Mutating a minibinder against a GMP synthase family protein

The surface this binder covers is the edge of a β-strand and the largely nonpolar faces of nearby helices. It belongs to a GMP synthase family protein from Burkholderiales, possibly a single domain. Every structure and outcome here is a computational prediction, with no experiment behind it.

Target: MVSHREPWSETTAAWLAQLVAHDTPVLGICYGHQLLAHALGGEAGNHPAGVEVGTVTVTLEEAAATDPLLRGLPAQFPAHVVHWQSALRLPEGAVRLAGNDHEPVHAFRIGKHAWGVQFHPEFDAEAMRGYIDLLADDLASAGVDPAALRERVGPTDTAAGLLGRFARIVEAHHGS

Starting binder, 63 residues: MDLSKIRFVPLDDDAKSEEERKIRKKSAKKIKDVMREVPGKPPGVILFGDDDSFEKALDIYLR

Computed backbone of the complex, before any changes:
Amino acid sequence: MVSHREPWSETTAAWLAQLVAHDTPVLGICYGHQLLAHALGGEAGNHPAGVEVGTVTVTLEEAAATDPLLRGLPAQFPAHVVHWQSALRLPEGAVRLAGNDHEPVHAFRIGKHAWGVQFHPEFDAEAMRGYIDLLADDLASAGVDPAALRERVGPTDTAAGLLGRFARIVEAHHGS
Amino acid sequence: MDLSKIRFVPLDDDAKSEEERKIRKKSAKKIKDVMREVPGKPPGVILFGDDDSFEKALDIYLR
Repeated sequence: MVSHREPWSETTAAWLAQLVAHDTPVLGICYGHQLLAHALGGEAGNHPAGVEVGTVTVTLEEAAATDPLLRGLPAQFPAHVVHWQSALRLPEGAVRLAGNDHEPVHAFRIGKHAWGVQFHPEFDAEAMRGYIDLLADDLASAGVDPAALRERVGPTDTAAGLLGRFARIVEAHHGS
Repeated sequence: MDLSKIRFVPLDDDAKSEEERKIRKKSAKKIKDVMREVPGKPPGVILFGDDDSFEKALDIYLR
């Protein structure tokens, strides 16, 4: 976990700081989002309200309207999540781009081309249901009904589309 | 370090069950396919996976 400050995590954090300093495009997904926040001077750790799992609504912040990754997206969209930890405090200079009632930071940017997202754009509904099934006992122990979560799983085309959007940013960044 | 050549790929063998392995493989393939199709293969990094997979992939890269 990022919050444990393992030796490889600190080596990776120094590497990520170099990427951001050189304006290399970065997209951190879930653990990578938390690691990116940590690497640039923020804090990652256990979410005080516990786990967020399933298909949830993510709401864009006002700053997203001019953000290269998120501009033009719907103000709210569904996303698949599986996380016990969070980016508890963003680095200085970071821009918060999205959140919901459970997780205030579902997306942020630092620098010009480095983003973190707490949700999983790479998951489809089948992957999300599979993770709910795998985690059913852990979820029940945390007071979360796995059957209810499984029933609410749905498509997340907007969130999944972020992967292609990021690829286009990488392409355009080197095209200039 | 030449950051322009770094791509990050989770290690499937860290999965604790065959079902988890299948999910991780499909998700990883989606990310790889998106990044493979960028013309000229310019530098860009996607950080995904859990801390065990992430650590193992980074260790392989740094060797």

The binder's first strand pairs with the target backbone at Pro25, Leu27 and Ile29, while its helix runs from target Leu134 past Glu122 to Glu171. Each mutant is compared with the template, the best design so far.

1. What do E19L and G44A do to binding? Result: They are predicted to enhance it. In the binder helix, Glu19 only grazes target Leu134, whereas leucine packs against it and Gly130. In the strand, Ala44 settles on target Val170, which glycine merely brushes. Both add nonpolar contact, so either could be responsible. This mutant becomes the template.

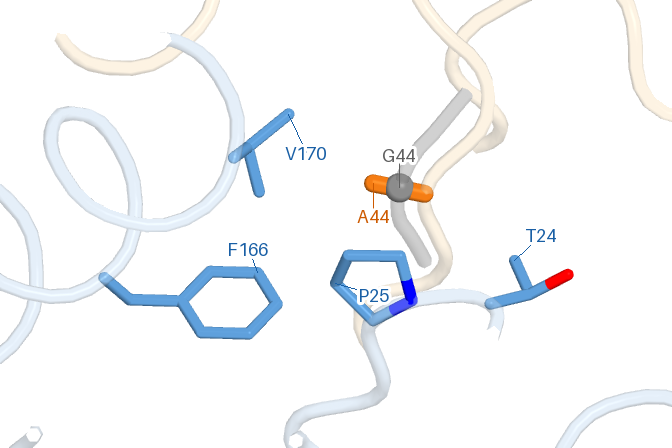
G44A near target Thr24, Pro25, Phe166 and Val170, with the old side chain gray, the new one orange and the target blue. These views use one predicted model apiece and draw its polar contacts as dashes; the text follows the consensus of the predictions, so the two can differ.

2. Does the I46F mutant hold the target more tightly? Result: Seemingly not; its predicted grip loosens greatly. Ile46, on the binder strand, rests against target Ile29 and Phe166. With phenylalanine, no reliable complex emerges, suggesting that the ring is too bulky here. The template stays.

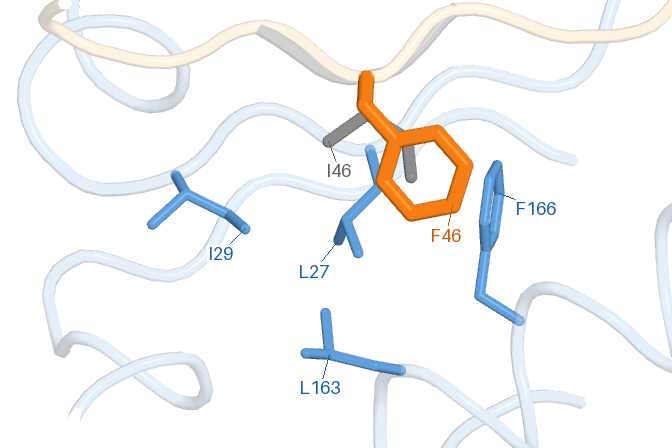
I46F with target Leu27, Ile29, Leu163 and Phe166.

3. Is the I23W, D51I mutant the better binder? Result: No, it is predicted to be far worse. The binder's helical Ile23 lies against target Ala127, Gly130 and Tyr131, and its loop residue Asp51 hydrogen-bonds to target Met1 and Tyr31. The mutant has no dependable placement. Crowding by tryptophan or the loss of those bonds could explain this.

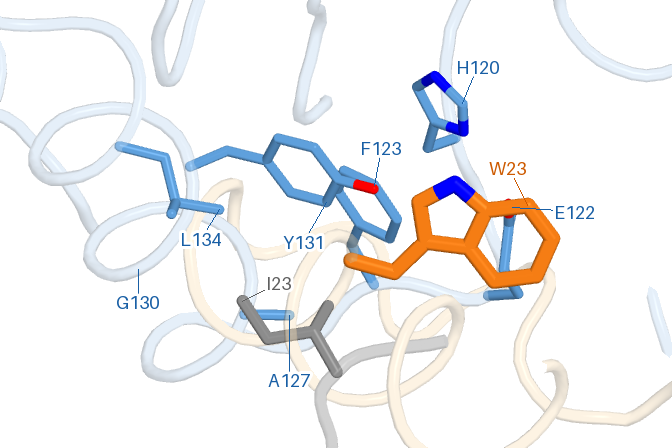
I23W overlaid on the template pose, near target Ala127, Gly130 and Tyr131.

4. Would you expect I31A with L47F to bind more tightly or more loosely than the template? Result: Much more loosely, by prediction. Binder Ile31 reaches from the helix to target Glu122 and Leu163, and Leu47 from the strand to target Leu16 and Gly32. The mutant's position is uncertain; alanine may leave a gap, or phenylalanine may overfill its space.

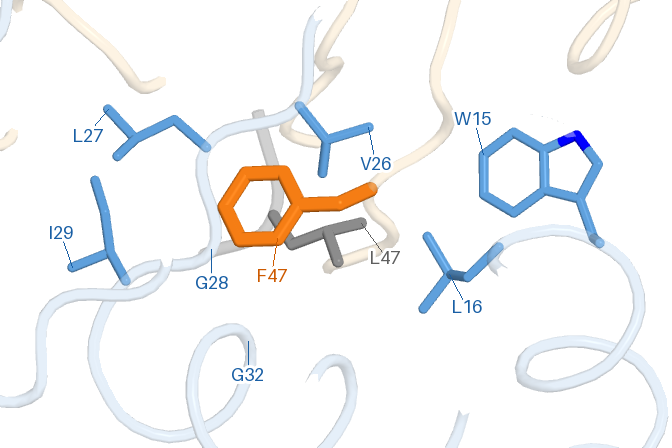
L47F overlaid on the template pose, near target Leu16, Leu27, Ile29 and Gly32.

5. After L3I and Y61R, how well does the binder bind? Result: Far less well, the prediction says. Binder Leu3, in a loop, touches target Leu19 and His22, while Tyr61, in the second strand, lies on target Trp15. No convincing pose remains. Putting a charge against tryptophan's nonpolar surroundings may be costly, but the mutations are not separated.

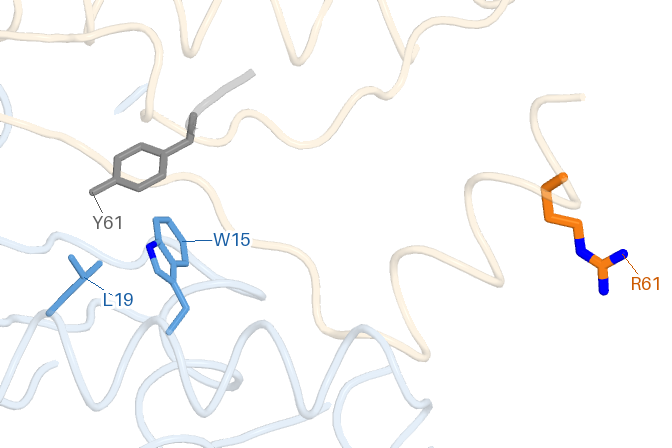
Y61R overlaid on the template pose, beside target Trp15 and Leu19.

6. What do V9L, I23L and V45N do to binding? Result: They severely impair predicted binding. The binder's loop Val9 has no steady partner, Ile23 meets target Tyr131, and Val45 covers target Trp15 and Leu19 while pairing with the target strand. The mutant cannot be placed reliably. Asparagine, polar and a poor strand former, is a plausible but unproven cause.

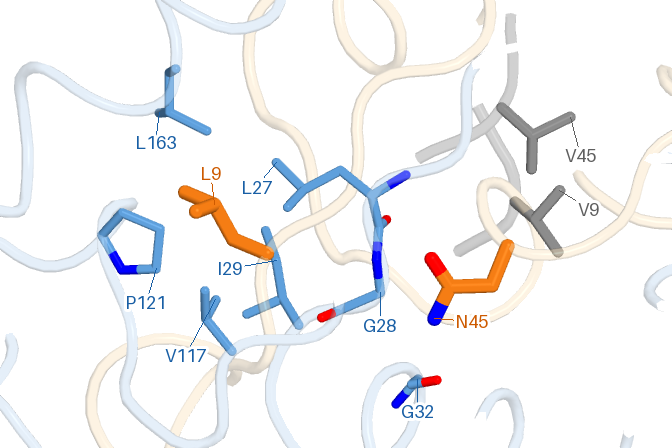
V45N and V9L overlaid on the template pose, with target Leu27, Gly28, Ile29 and Gly32.

7. Does the L3E, E20I, F48N mutant hold on more tightly? Result: Seemingly not; its predicted grip stays similar. Binder Glu3 gives up leucine's contacts, Ile20 keeps target Leu134 but loses Tyr131, and Asn48 only skims target Ile29, where phenylalanine packs. The pose shifts, and binder Phe8 gains target Pro146 and Arg150, perhaps compensating. The template is retained.

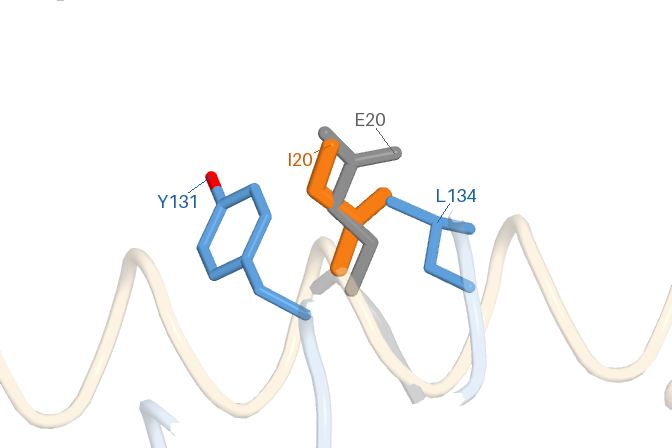
E20I beside target Tyr131 and Leu134.

8. Is the M35W, P43N mutant the better binder? Result: No, it is predicted to be much worse. Binder Met35 fits against target Phe166, Ala167 and Val170, and loop residue Pro43 makes a backbone hydrogen bond to target His174. The mutant finds no trustworthy pose. Rigid tryptophan may not fit where methionine bends, or the loop may need proline's stiffness.

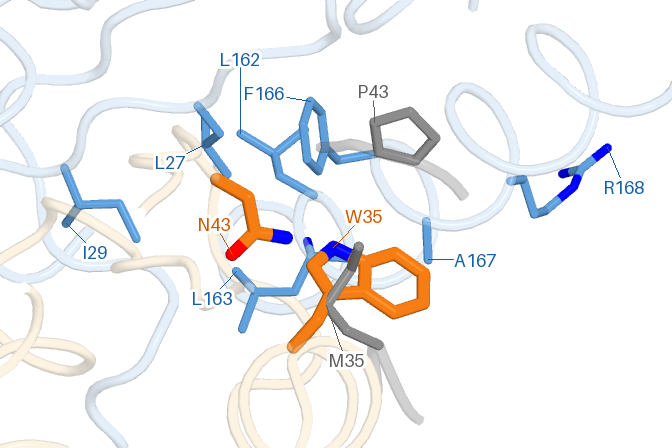
M35W and P43N overlaid on the template pose, with target Leu163, Phe166 and Ala167.

9. Would you expect K56F to bind more tightly or more loosely? Result: More tightly, by prediction. Lys56, in a binder loop, has no lasting contact, but phenylalanine packs against target Trp15, as binder Ile6 now does too. Covering that exposed aromatic ring probably helps. The mutant becomes the template.

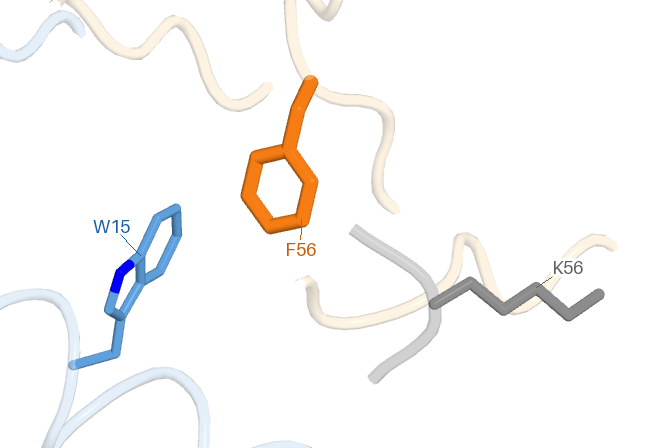
K56F beside target Trp15, with the old binder overlaid on the new pose.

10. After D50I and S53P, how well does the binder bind? Result: Better than before, the prediction says. In the loop after the binder strand, Ile50 gives up aspartate's hydrogen bond to target Tyr131 but packs against both it and Val82. Pro53 rests on target Trp84, whereas serine just grazes Tyr31. Binder Gly49 gains a backbone bond to target Tyr31, and Asp51 bonds to target Gln34. Better packing and longer strand pairing may both contribute, and both mutations carry forward.

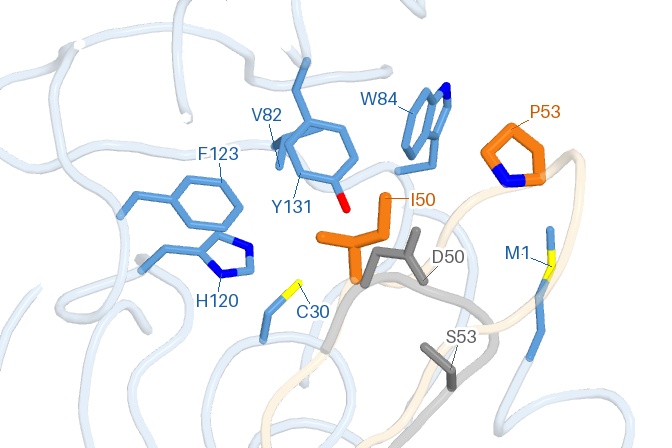
D50I and S53P with target Val82, Trp84, Phe123 and Tyr131.

11. What do E20Q and L47I do to binding? Result: They leave predicted binding about unchanged. Binder Gln20 still packs on target Tyr131 and Leu134, without glutamate's hydrogen bond. Ile47 preserves the strand pairing and the contact with target Leu16, and adds Gly32. These conservative swaps appear tolerated, but are not kept.

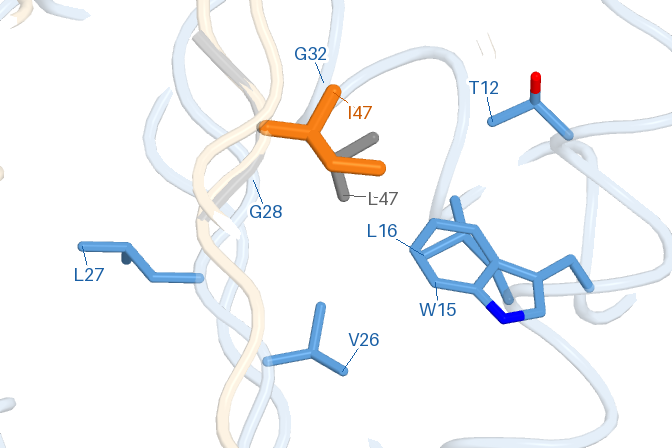
L47I with target Leu16, Leu27 and Gly32.

12. Does the E20F, I46N mutant hold on more tightly? Result: Seemingly not; its predicted grip weakens sharply. Binder Glu20 meets target Tyr131 and Leu134, Ile46 meets target Leu27 and Phe166, and the mutant has no credible pose. Position 20 has accepted other residues, so suspicion falls on polar asparagine in a nonpolar site, although Phe20 may contribute.

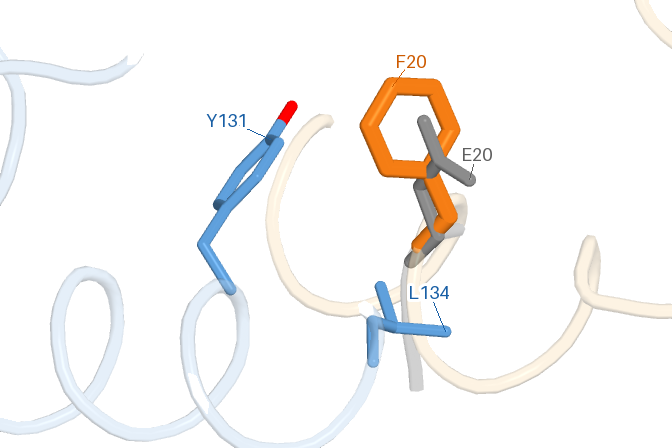
E20F beside target Tyr131 and Leu134.

13. Is the I50E mutant the better binder? Result: No, it is predicted to be worse. Glutamate hydrogen-bonds to target Tyr131, as the original aspartate does, but loses isoleucine's contact with target Val82. The backbone bond from binder Gly49 to target Tyr31 also disappears. This single mutation suggests that nonpolar packing here outweighs an acid's hydrogen bond.

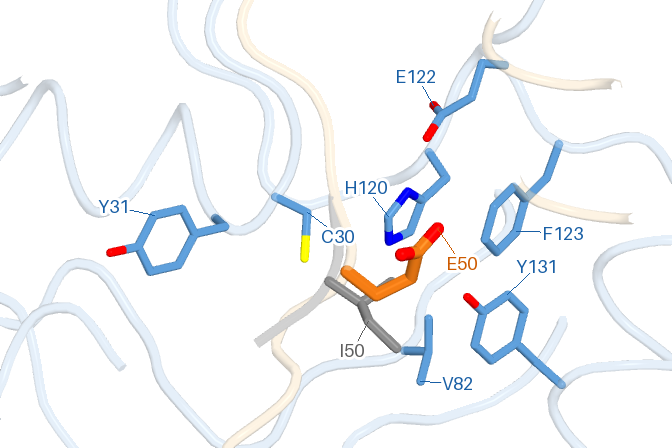
I50E with target Tyr31, Val82 and Tyr131.

14. Would you expect A15I, P42R and I60E together to bind more tightly or more loosely? Result: More loosely, by prediction. The binder's loop position 15 stays out of contact. Arg42 keeps proline's contact with target Val170 but loses His174, and Glu60, in the second strand, loses isoleucine's hold on target Trp15. Either loss could matter, and the template stays.

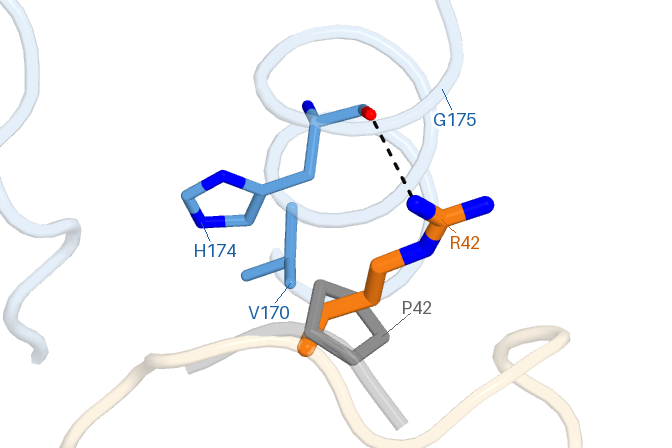
P42R near target Val170, His174 and Gly175.

15. After K41D, how well does the binder bind? Result: About as well as before, the prediction says. Neither lysine nor aspartate in this binder loop touches the target steadily, which probably explains why reversing the charge matters little. The mutation is not kept.

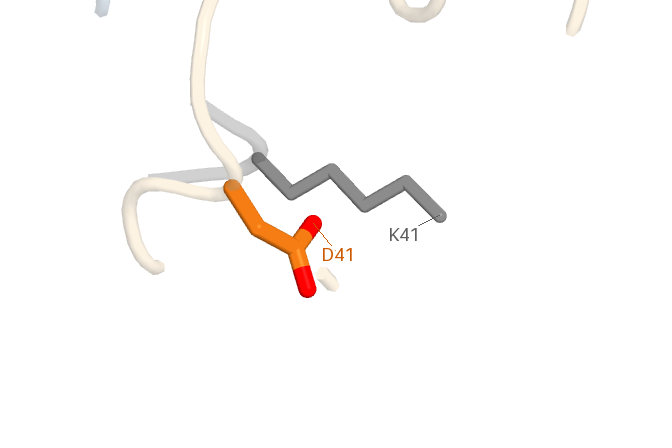
K41D, with no target residue close enough to be drawn.

16. What do V34T, P39A and P42R do to binding? Result: They are predicted to enhance it. In the binder helix, Thr34 keeps valine's contact with target Leu163, and Ala39 meets target Val170 instead of proline's partner, Glu171. Arg42 now lies along target Val170, Glu171 and His174, while binder Met1 moves from target Trp15 to Tyr31, Leu35 and Ala44. P42R also appears in the weaker mutant 14, so its value may depend on its companions. All three mutations enter the template.

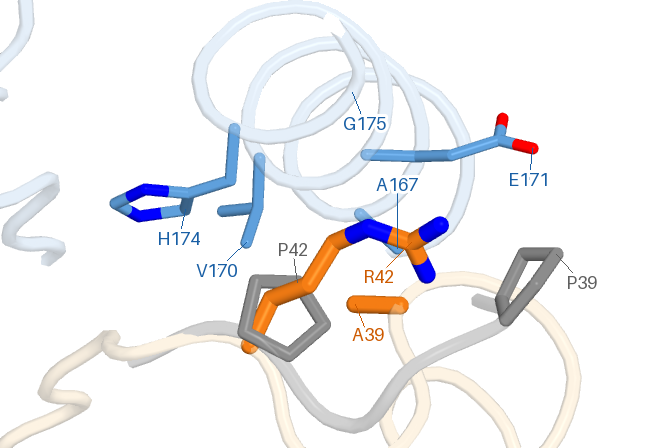
P42R and P39A with target Ala167, Val170, Glu171 and His174.

17. Does the D52S mutant hold on more tightly? Result: Seemingly not; its predicted grip loosens greatly. Neither residue at this binder loop position has a steady target contact, so direct contacts do not explain the drop. Binder Met1 loses its new partners, hinting that Asp52 helps shape the binder. The template stays.

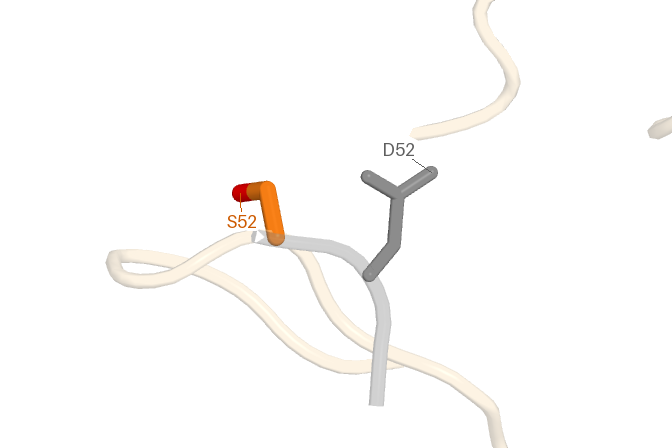
D52S, with no target residue near enough to be drawn.

The best design is mutant 16, which carries E19L, V34T, P39A, P42R, G44A, D50I, S53P and K56F. It is predicted to bind far better than the start, with a confidently modelled interface.

Final binder: MDLSKIRFVPLDDDAKSELERKIRKKSAKKIKDTMREVAGKRPAVILFGIDDPFEFALDIYLR

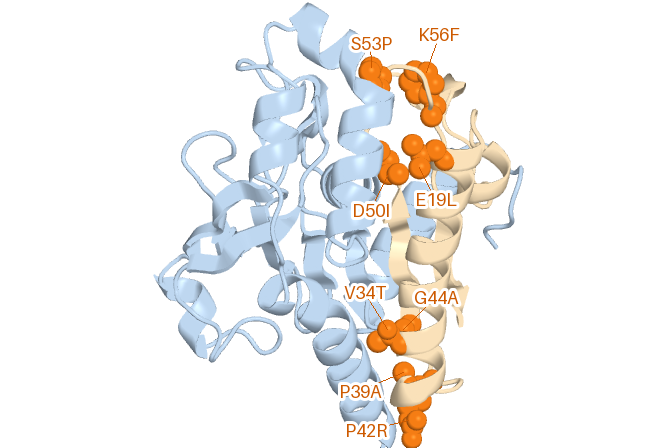
The final complex, with the target pale blue, the binder pale orange and side chains that differ from the start as orange spheres.

What does this target want? The predictions favor a binder strand paired with the target backbone from Pro25 to Tyr31, with medium-sized aliphatic side chains at binder positions 45 to 47. They favor nonpolar helix residues at 19, 23, 31 and 35, facing target Leu134, Tyr131, Leu163 and Phe166, and isoleucine rather than an acid at 50. Binder Lys26 supplies salt bridges to target Asp124 and Glu126. Nonpolar cover for target Trp15 also seems useful, although in the final model it comes from binder Val45, Ile60 and Leu62 rather than Phe56. Binder positions 20 and 41 appear more forgiving.

The predictions argue against phenylalanine at 46 and serine in place of Asp52. Less certainly, since these come only in combinations, they disfavor large aromatics at 23, 35 and 47, asparagine at 45 or 46, and charges at 60 or 61.